The target is bacterial 2-iminobutanoate/2-iminopropanoate deaminase.

Target sequence: MKKVFGKAAVPLSMAVRAGDYVYVSGQVPVVDGKVVEGGIEAQTAAVLDHVTAVLETAGCTMSDVVKTFAILTSASDFEAFNKVYATYFPVEPPARTTVEAGLMAADIMVEIEAIAYKPIG

Starting nanobody sequence: QVQLVESGGGMVQPGGSLRLSCAASGFTISLYALSWVRRAPGKGPEWVSTISIGGGYTNYADSVKGRFTISRDNAKNTLYLQMNSLKPEDTALYYCAAHNAAEGKRHWGQGTQVTVSS

Computed backbone of the complex, before any changes:
């Protein structure tokens, strides 16, 4: 059964549970309508904090994440991105795809979506 | 009711130290990114520091790097700011804020005054 979590101003749910899997919409580094200061490291931390918070509404933690998909606007940010990303997945990191692509606002440098696995019986 | 209450402000001489606390009630800080923001007399708000949900990432404004340390104690539901080597330009009203992406607005405290003067 499909269950949705969270509502957005655009046509998406913040997360959707389908059976044992939870799909988290791509998170962006925006707080109170403003992109966080501090460049790629700050933005990566903000995005992953957002993923953490959204997962919790569906009863999941970061340790339940089995796949991430990360979009960077510049490949030159890959090392700094990984430095922060590693702190959120210190044990058994999930599978990951990372790509370089444009995002929906000029100041956003990173967006990450996640899939979690957590059976609920 | 959701509430953040700052404390630990006061008057200190240049070069001194203060430790600010921000106690949360009505919610648990464990799923919030936490920040300090300050407002100097006659100026707009200036971001000071942020600590991630897990505490593994901290960031500081250039003006305070190396002098200020942000930390959190989820068991005490409290955010801290250790301020060392204080300067007159650090004089401001210091606010804490808590952010969770599942919520529409950040939670803010009322502020605690820090005055650095001879």
């Amino acid at each position: 059964m499909k269950k949705v979590f969270g509502k957005a101003a655009v046509p998406l749910s913040m997360a959707v549970r389908a059976g044992d899997y939870v799909y988290v919409s791509g998170q962006v580094p925006v707080v109170d309508g403003k992109v966080v200061e501090g460049g790629i490291e700050a933005q990566t931390a903000a995005v992953l904090d957002h993923v953490t918070a959204v997962l919790e509404t569906a009863g999941c933690t970061m340790s339940d994440v089995v796949k991430t998909f990360a979009i960077l606007t510049s490949a030159s940010d890959f090392e700094a991105f990984n430095k922060v990303y590693a702190t959120y997945f210190p044990v058994e990191p999930p599978a990951r795809t990372t790509v370089e692509a444009g995002l929906m606002a000029a100041d956003i440098m990173v967006e990450i979506e996640a899939i979690a696995y957590k059976p609920i019986g | 009711q959701v509430q953040l209450v700052e404390s630990g402000g006061g008057m200190v001489q240049p070069g001194g130290s203060l430790r600010l606390s921000c106690a949360a009630s009505g919610f648990t800080i464990s799923l919030y990114a936490l920040s300090w923001v300050r407002r100097a007399p006659g100026k707009g708000p200036e971001w000071v520091s942020t600590i991630s949900i897990g505490g593994g990432y901290t960031n500081y404004a250039d003006s305070v790097k190396g002098r200020f340390t942000i930390s959190r104690d989820n068991a005490k539901n409290t955010l801290y700011l250790q301020m060392n080597s204080l300067k007159p330009e650090d004089t401001a009203l210091y606010y804490c804020a808590a952010h969770n992406a599942a919520e529409g607005k950040r939670h803010w405290g009322q502020g605690t005054q820090v005055t650095v003067s001879s």

All structures and binding effects described here are computed rather than measured.

Step 1. With the starting nanobody as the template, what does the change I53D in CDR2 do?

Prediction: It is expected to hurt badly. The binder's I53 rests against target D49 and T52, and its backbone hydrogen-bonds to D49. The aspartate variant has no reliable pose, plausibly because it removes nonpolar packing and puts a negative charge beside an acid.

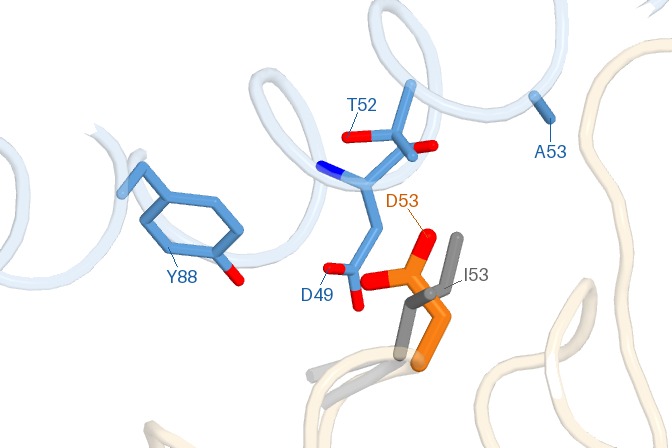
I53D laid onto the template's pose near target D49, T52, A53 and Y88, with the old side chain gray, the new one orange and target residues blue. Only one of the repeated predictions is pictured each time, with dashes for its possible hydrogen bonds; a bond that most other predictions lack is treated as absent in the text.

Step 2. How does N100L in CDR3 fare?

Prediction: It ranks far lower. The binder's N100 only grazes target A53, yet with leucine the complex becomes uncertain. So faint a contact does not explain the size of the loss.

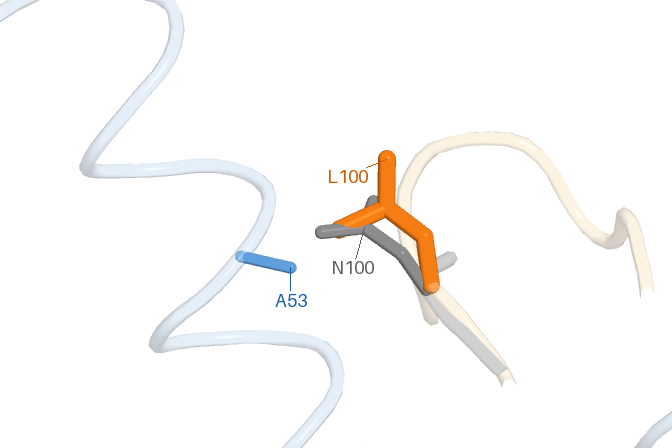
N100L laid onto the template's pose, beside target A53.

Step 3. What follows from S52N in CDR2?

Prediction: Predicted affinity is lower. The binder's S52 lightly brushes target D49 and Y88, and the variant cannot be placed with confidence. Asparagine is also polar, but its larger amide may fit this spot less well.

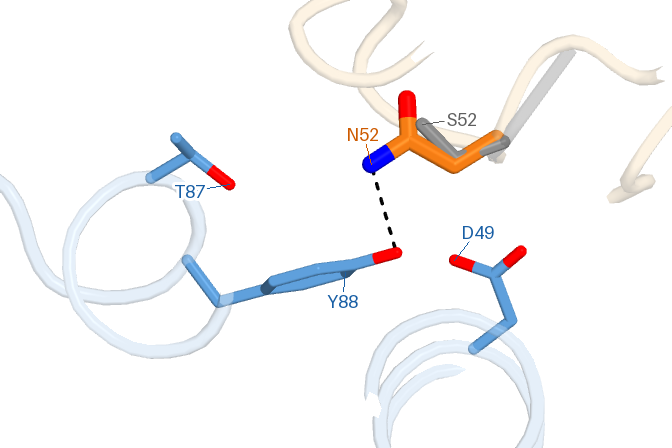
S52N with target D49, T87 and Y88.

Step 4. What is the effect of L31D in CDR1?

Prediction: It is expected to reduce affinity sharply. The binder's L31 lies against target E56, whereas the variant has no dependable pose. Aspartate offers less nonpolar surface and may repel the glutamate.

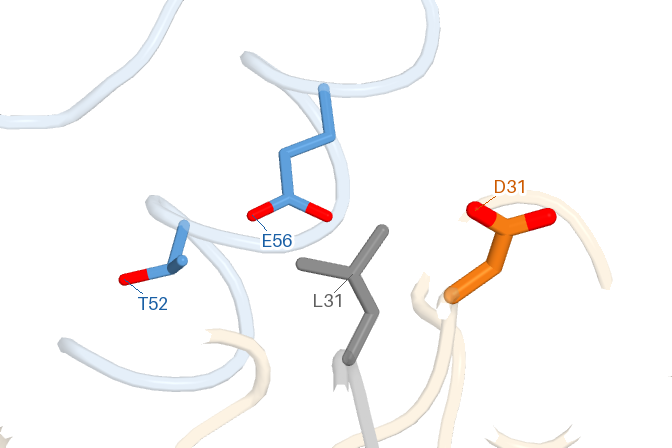
L31D with target T52 and E56.

Step 5. How does I53L in CDR2 compare with the template?

Prediction: It is predicted to impair binding severely. Isoleucine's fit against target D49 and T52 gives way to an uncertain complex. Since leucine has the same size and similar chemistry, the position seems to depend on shape, perhaps on isoleucine's branch next to the backbone.

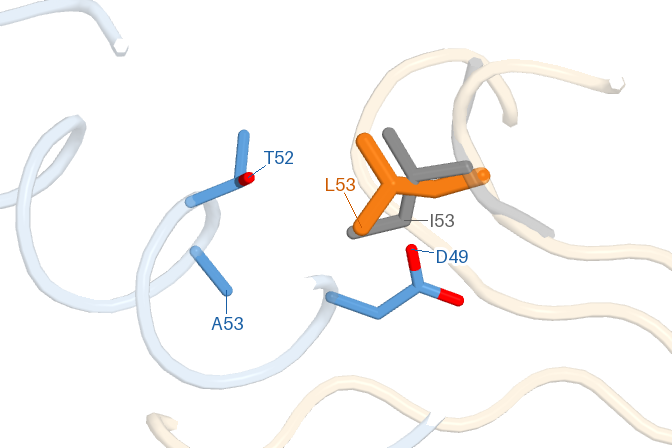
I53L with target D49, T52 and A53.

Step 6. What happens with L31Y in CDR1?

Prediction: The variant ranks far lower. No trustworthy arrangement replaces the one in which leucine meets target E56. Tyrosine adds no charge, so its bulky, rigid ring is the likelier difficulty.

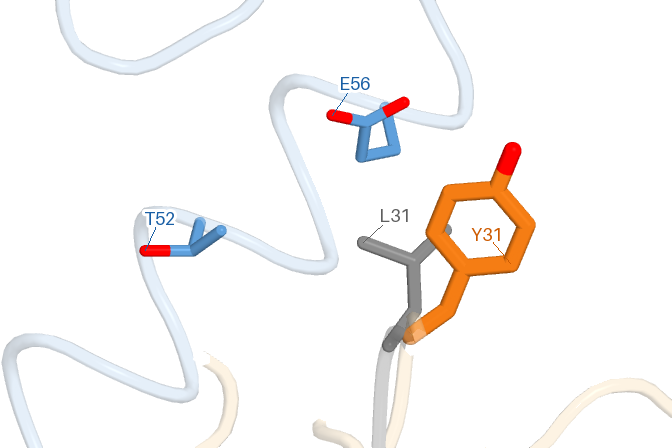
L31Y with target T52 and E56.

Step 7. What does A33L in CDR1 do?

Prediction: Predicted affinity is much lower. The binder's A33 just reaches target D49, and with leucine the model finds no convincing pose. Leucine's forked end may put bulk where it cannot be accommodated.

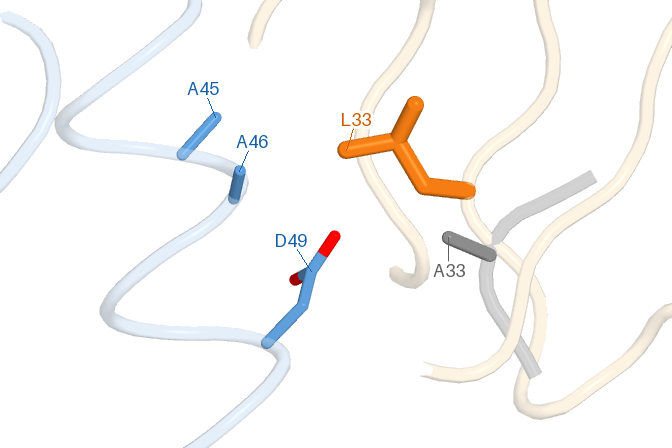
A33L with target A45, A46 and D49.

Step 8. How does H99Y in CDR3 fare?

Prediction: It is predicted to improve binding, and the variant becomes the template. Histidine contacts target V31 and hydrogen-bonds to target H50, while tyrosine packs against both. The larger ring's surface appears to outweigh the loss of that bond and of a contact between binder R106 and target V31.

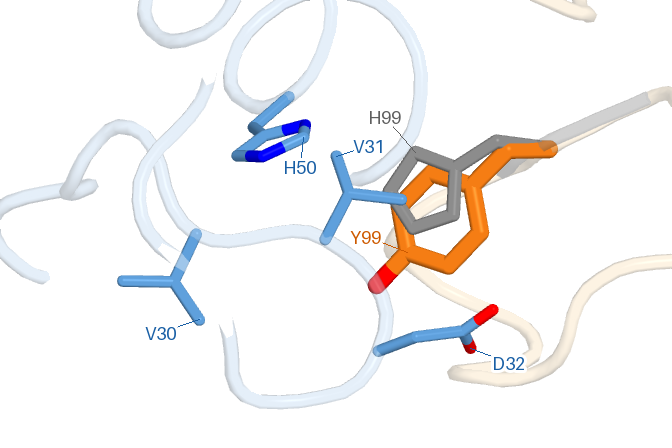
H99Y with target V30, V31, D32 and H50.

Step 9. What is the effect of Y57F in CDR2?

Prediction: It is expected to enhance affinity and is carried forward. Either ring sits on target E41, A42, A45 and V84, a helical patch rich in small nonpolar side chains. Removing the hydroxyl sacrifices a hydrogen bond to the A42 backbone, which may not have repaid the cost of taking a polar group out of water.

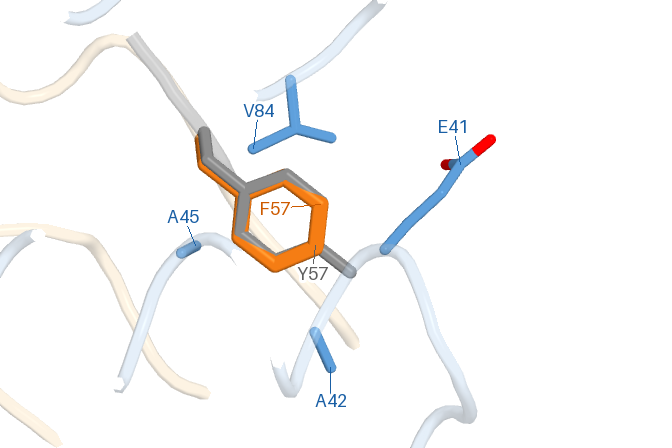
Y57F with target E41, A42, A45 and V84.

Step 10. What follows from L31G in CDR1?

Prediction: It is expected to hurt. Leucine leans on target E56, but glycine keeps no consistent contact with the target. The missing side chain is the simplest explanation, and a more flexible loop may add to the cost.

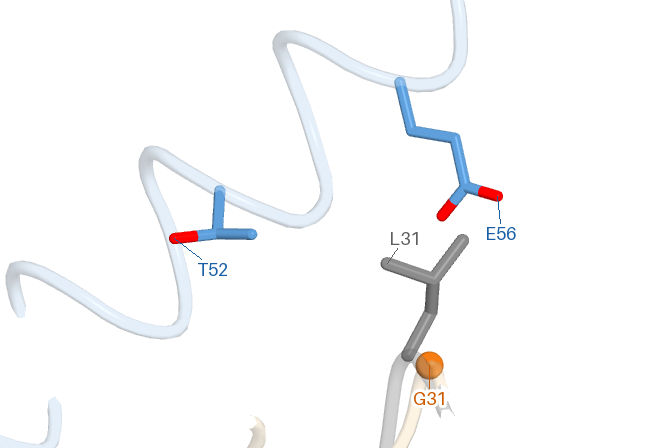
L31G with target T52 and E56.

Step 11. What happens with A33I in CDR1?

Prediction: It ranks higher, and the change joins the template. Alanine's glancing contact with target D49 becomes close packing. Leucine ranks far lower here, albeit on an earlier template, which suggests that added bulk is useful only in a suitable shape, such as one that branches near the backbone.

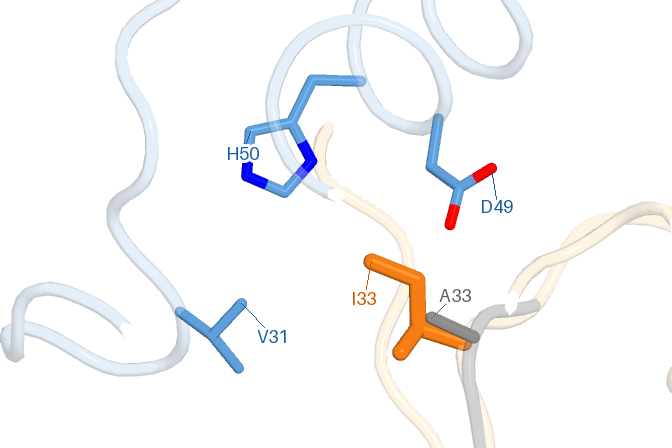
A33I with target V31, D49 and H50.

Step 12. How does A102V in CDR3 compare?

Prediction: Predicted affinity is about the same, so the template keeps alanine. Alanine skims target A53 and T57, while valine presses against both and also reaches target V54. The contacts do not explain why this extra packing brings no clear gain.

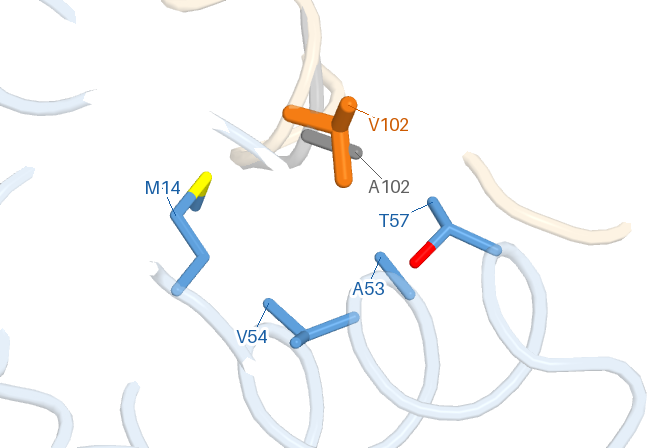
A102V with target M14, A53, V54 and T57.

Step 13. What does Y99L in CDR3 do?

Prediction: It is predicted to impair binding greatly. In the current template, Y99 spans target V31, H50 and D32, the last a contact gained with A33I. Leucine leaves the pose in doubt, suggesting that a nonpolar side chain is not enough and that a flat ring matters.

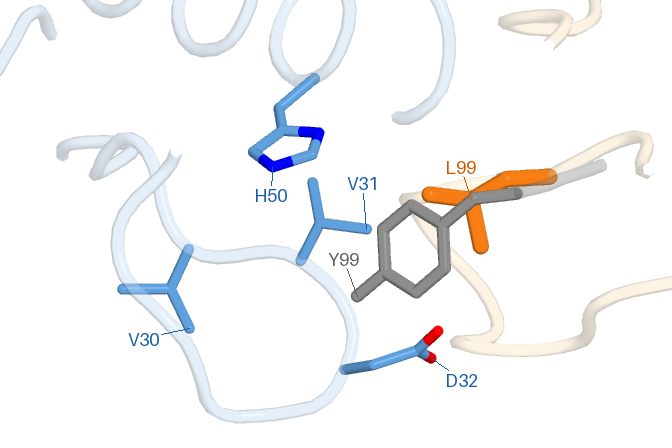
Y99L with target V30, V31, D32 and H50.

Step 14. What is the effect of R106K in CDR3?

Prediction: It ranks about level with the template, and arginine stays. Both side chains lie against target D32. Each is long and positively charged, which probably makes them similarly suited to this acidic neighbor.

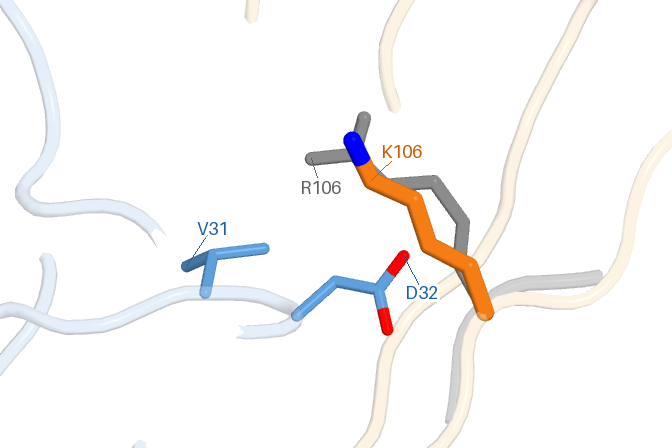
R106K with target V31 and D32.

Step 15. How does L31K in CDR1 fare?

Prediction: It is expected to reduce affinity. Lysine keeps leucine's contact with target E56, but no salt bridge appears despite the opposite charges. Binder I53 also loses its packing against target T52, so the change may disturb the neighboring fit.

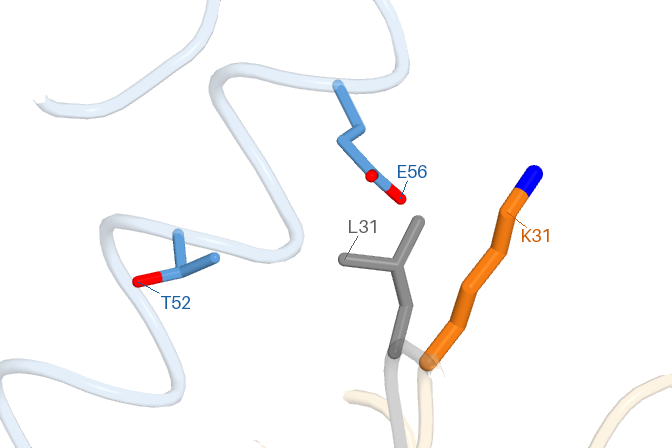
L31K with target T52 and E56.

Step 16. What does S52N in CDR2 do on the current template?

Prediction: It ranks lower, and serine stays. In place of serine's faint contacts with target D49 and Y88, asparagine makes a hydrogen bond to Y88. That bond apparently does not offset the cost of fitting in a larger polar group.

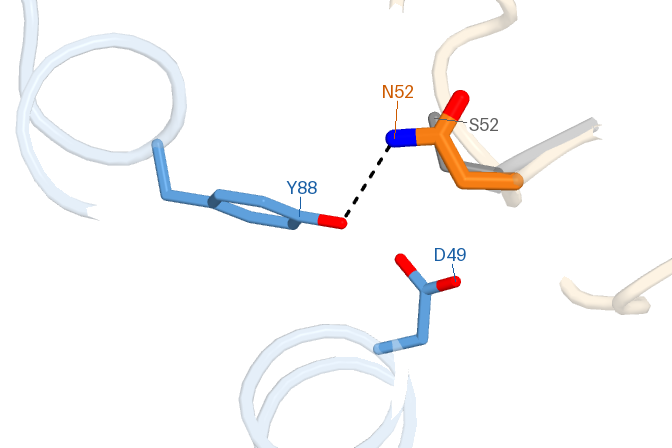
S52N with target D49 and Y88.

The best design in the series carries A33I, Y57F and H99Y, and its predicted affinity is far higher than that of the starting nanobody.

Final sequence: QVQLVESGGGMVQPGGSLRLSCAASGFTISLYILSWVRRAPGKGPEWVSTISIGGGFTNYADSVKGRFTISRDNAKNTLYLQMNSLKPEDTALYYCAAYNAAEGKRHWGQGTQVTVSS

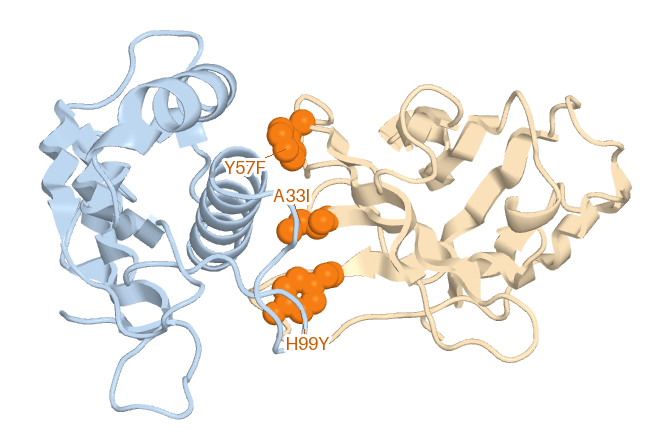
The whole final complex, with the target pale blue, the binder pale orange and the side chains changed by A33I, Y57F and H99Y as orange spheres.

Against this target, the predictions favor a binder with two aromatic side chains and two isoleucines at the interface. Binder F57 covers target E41, A42, A45 and V84, and binder Y99 covers target V31, D32 and H50. Binder I33 and I53 both meet target D49, with I53 adding a backbone hydrogen bond to it and packing against target T52. At binder position 31, beside target E56, leucine outranks every alternative tried.

Around these, binder N59 hydrogen-bonds to the backbone of target E37 and binder A101 rests on target H50, though neither position is varied here. The predictions tolerate alanine or valine at binder position 102, and arginine or lysine at 106.

In the binder, they disfavor aspartate at 31 or 53, close to the target's acids, and leucine at 33, 53, 99 or 100. They also disfavor glycine, tyrosine or lysine at 31, and asparagine in place of the small serine at 52. Overall, they favor side chains whose shape matches the surface over an extra hydrogen bond or an opposite charge alone.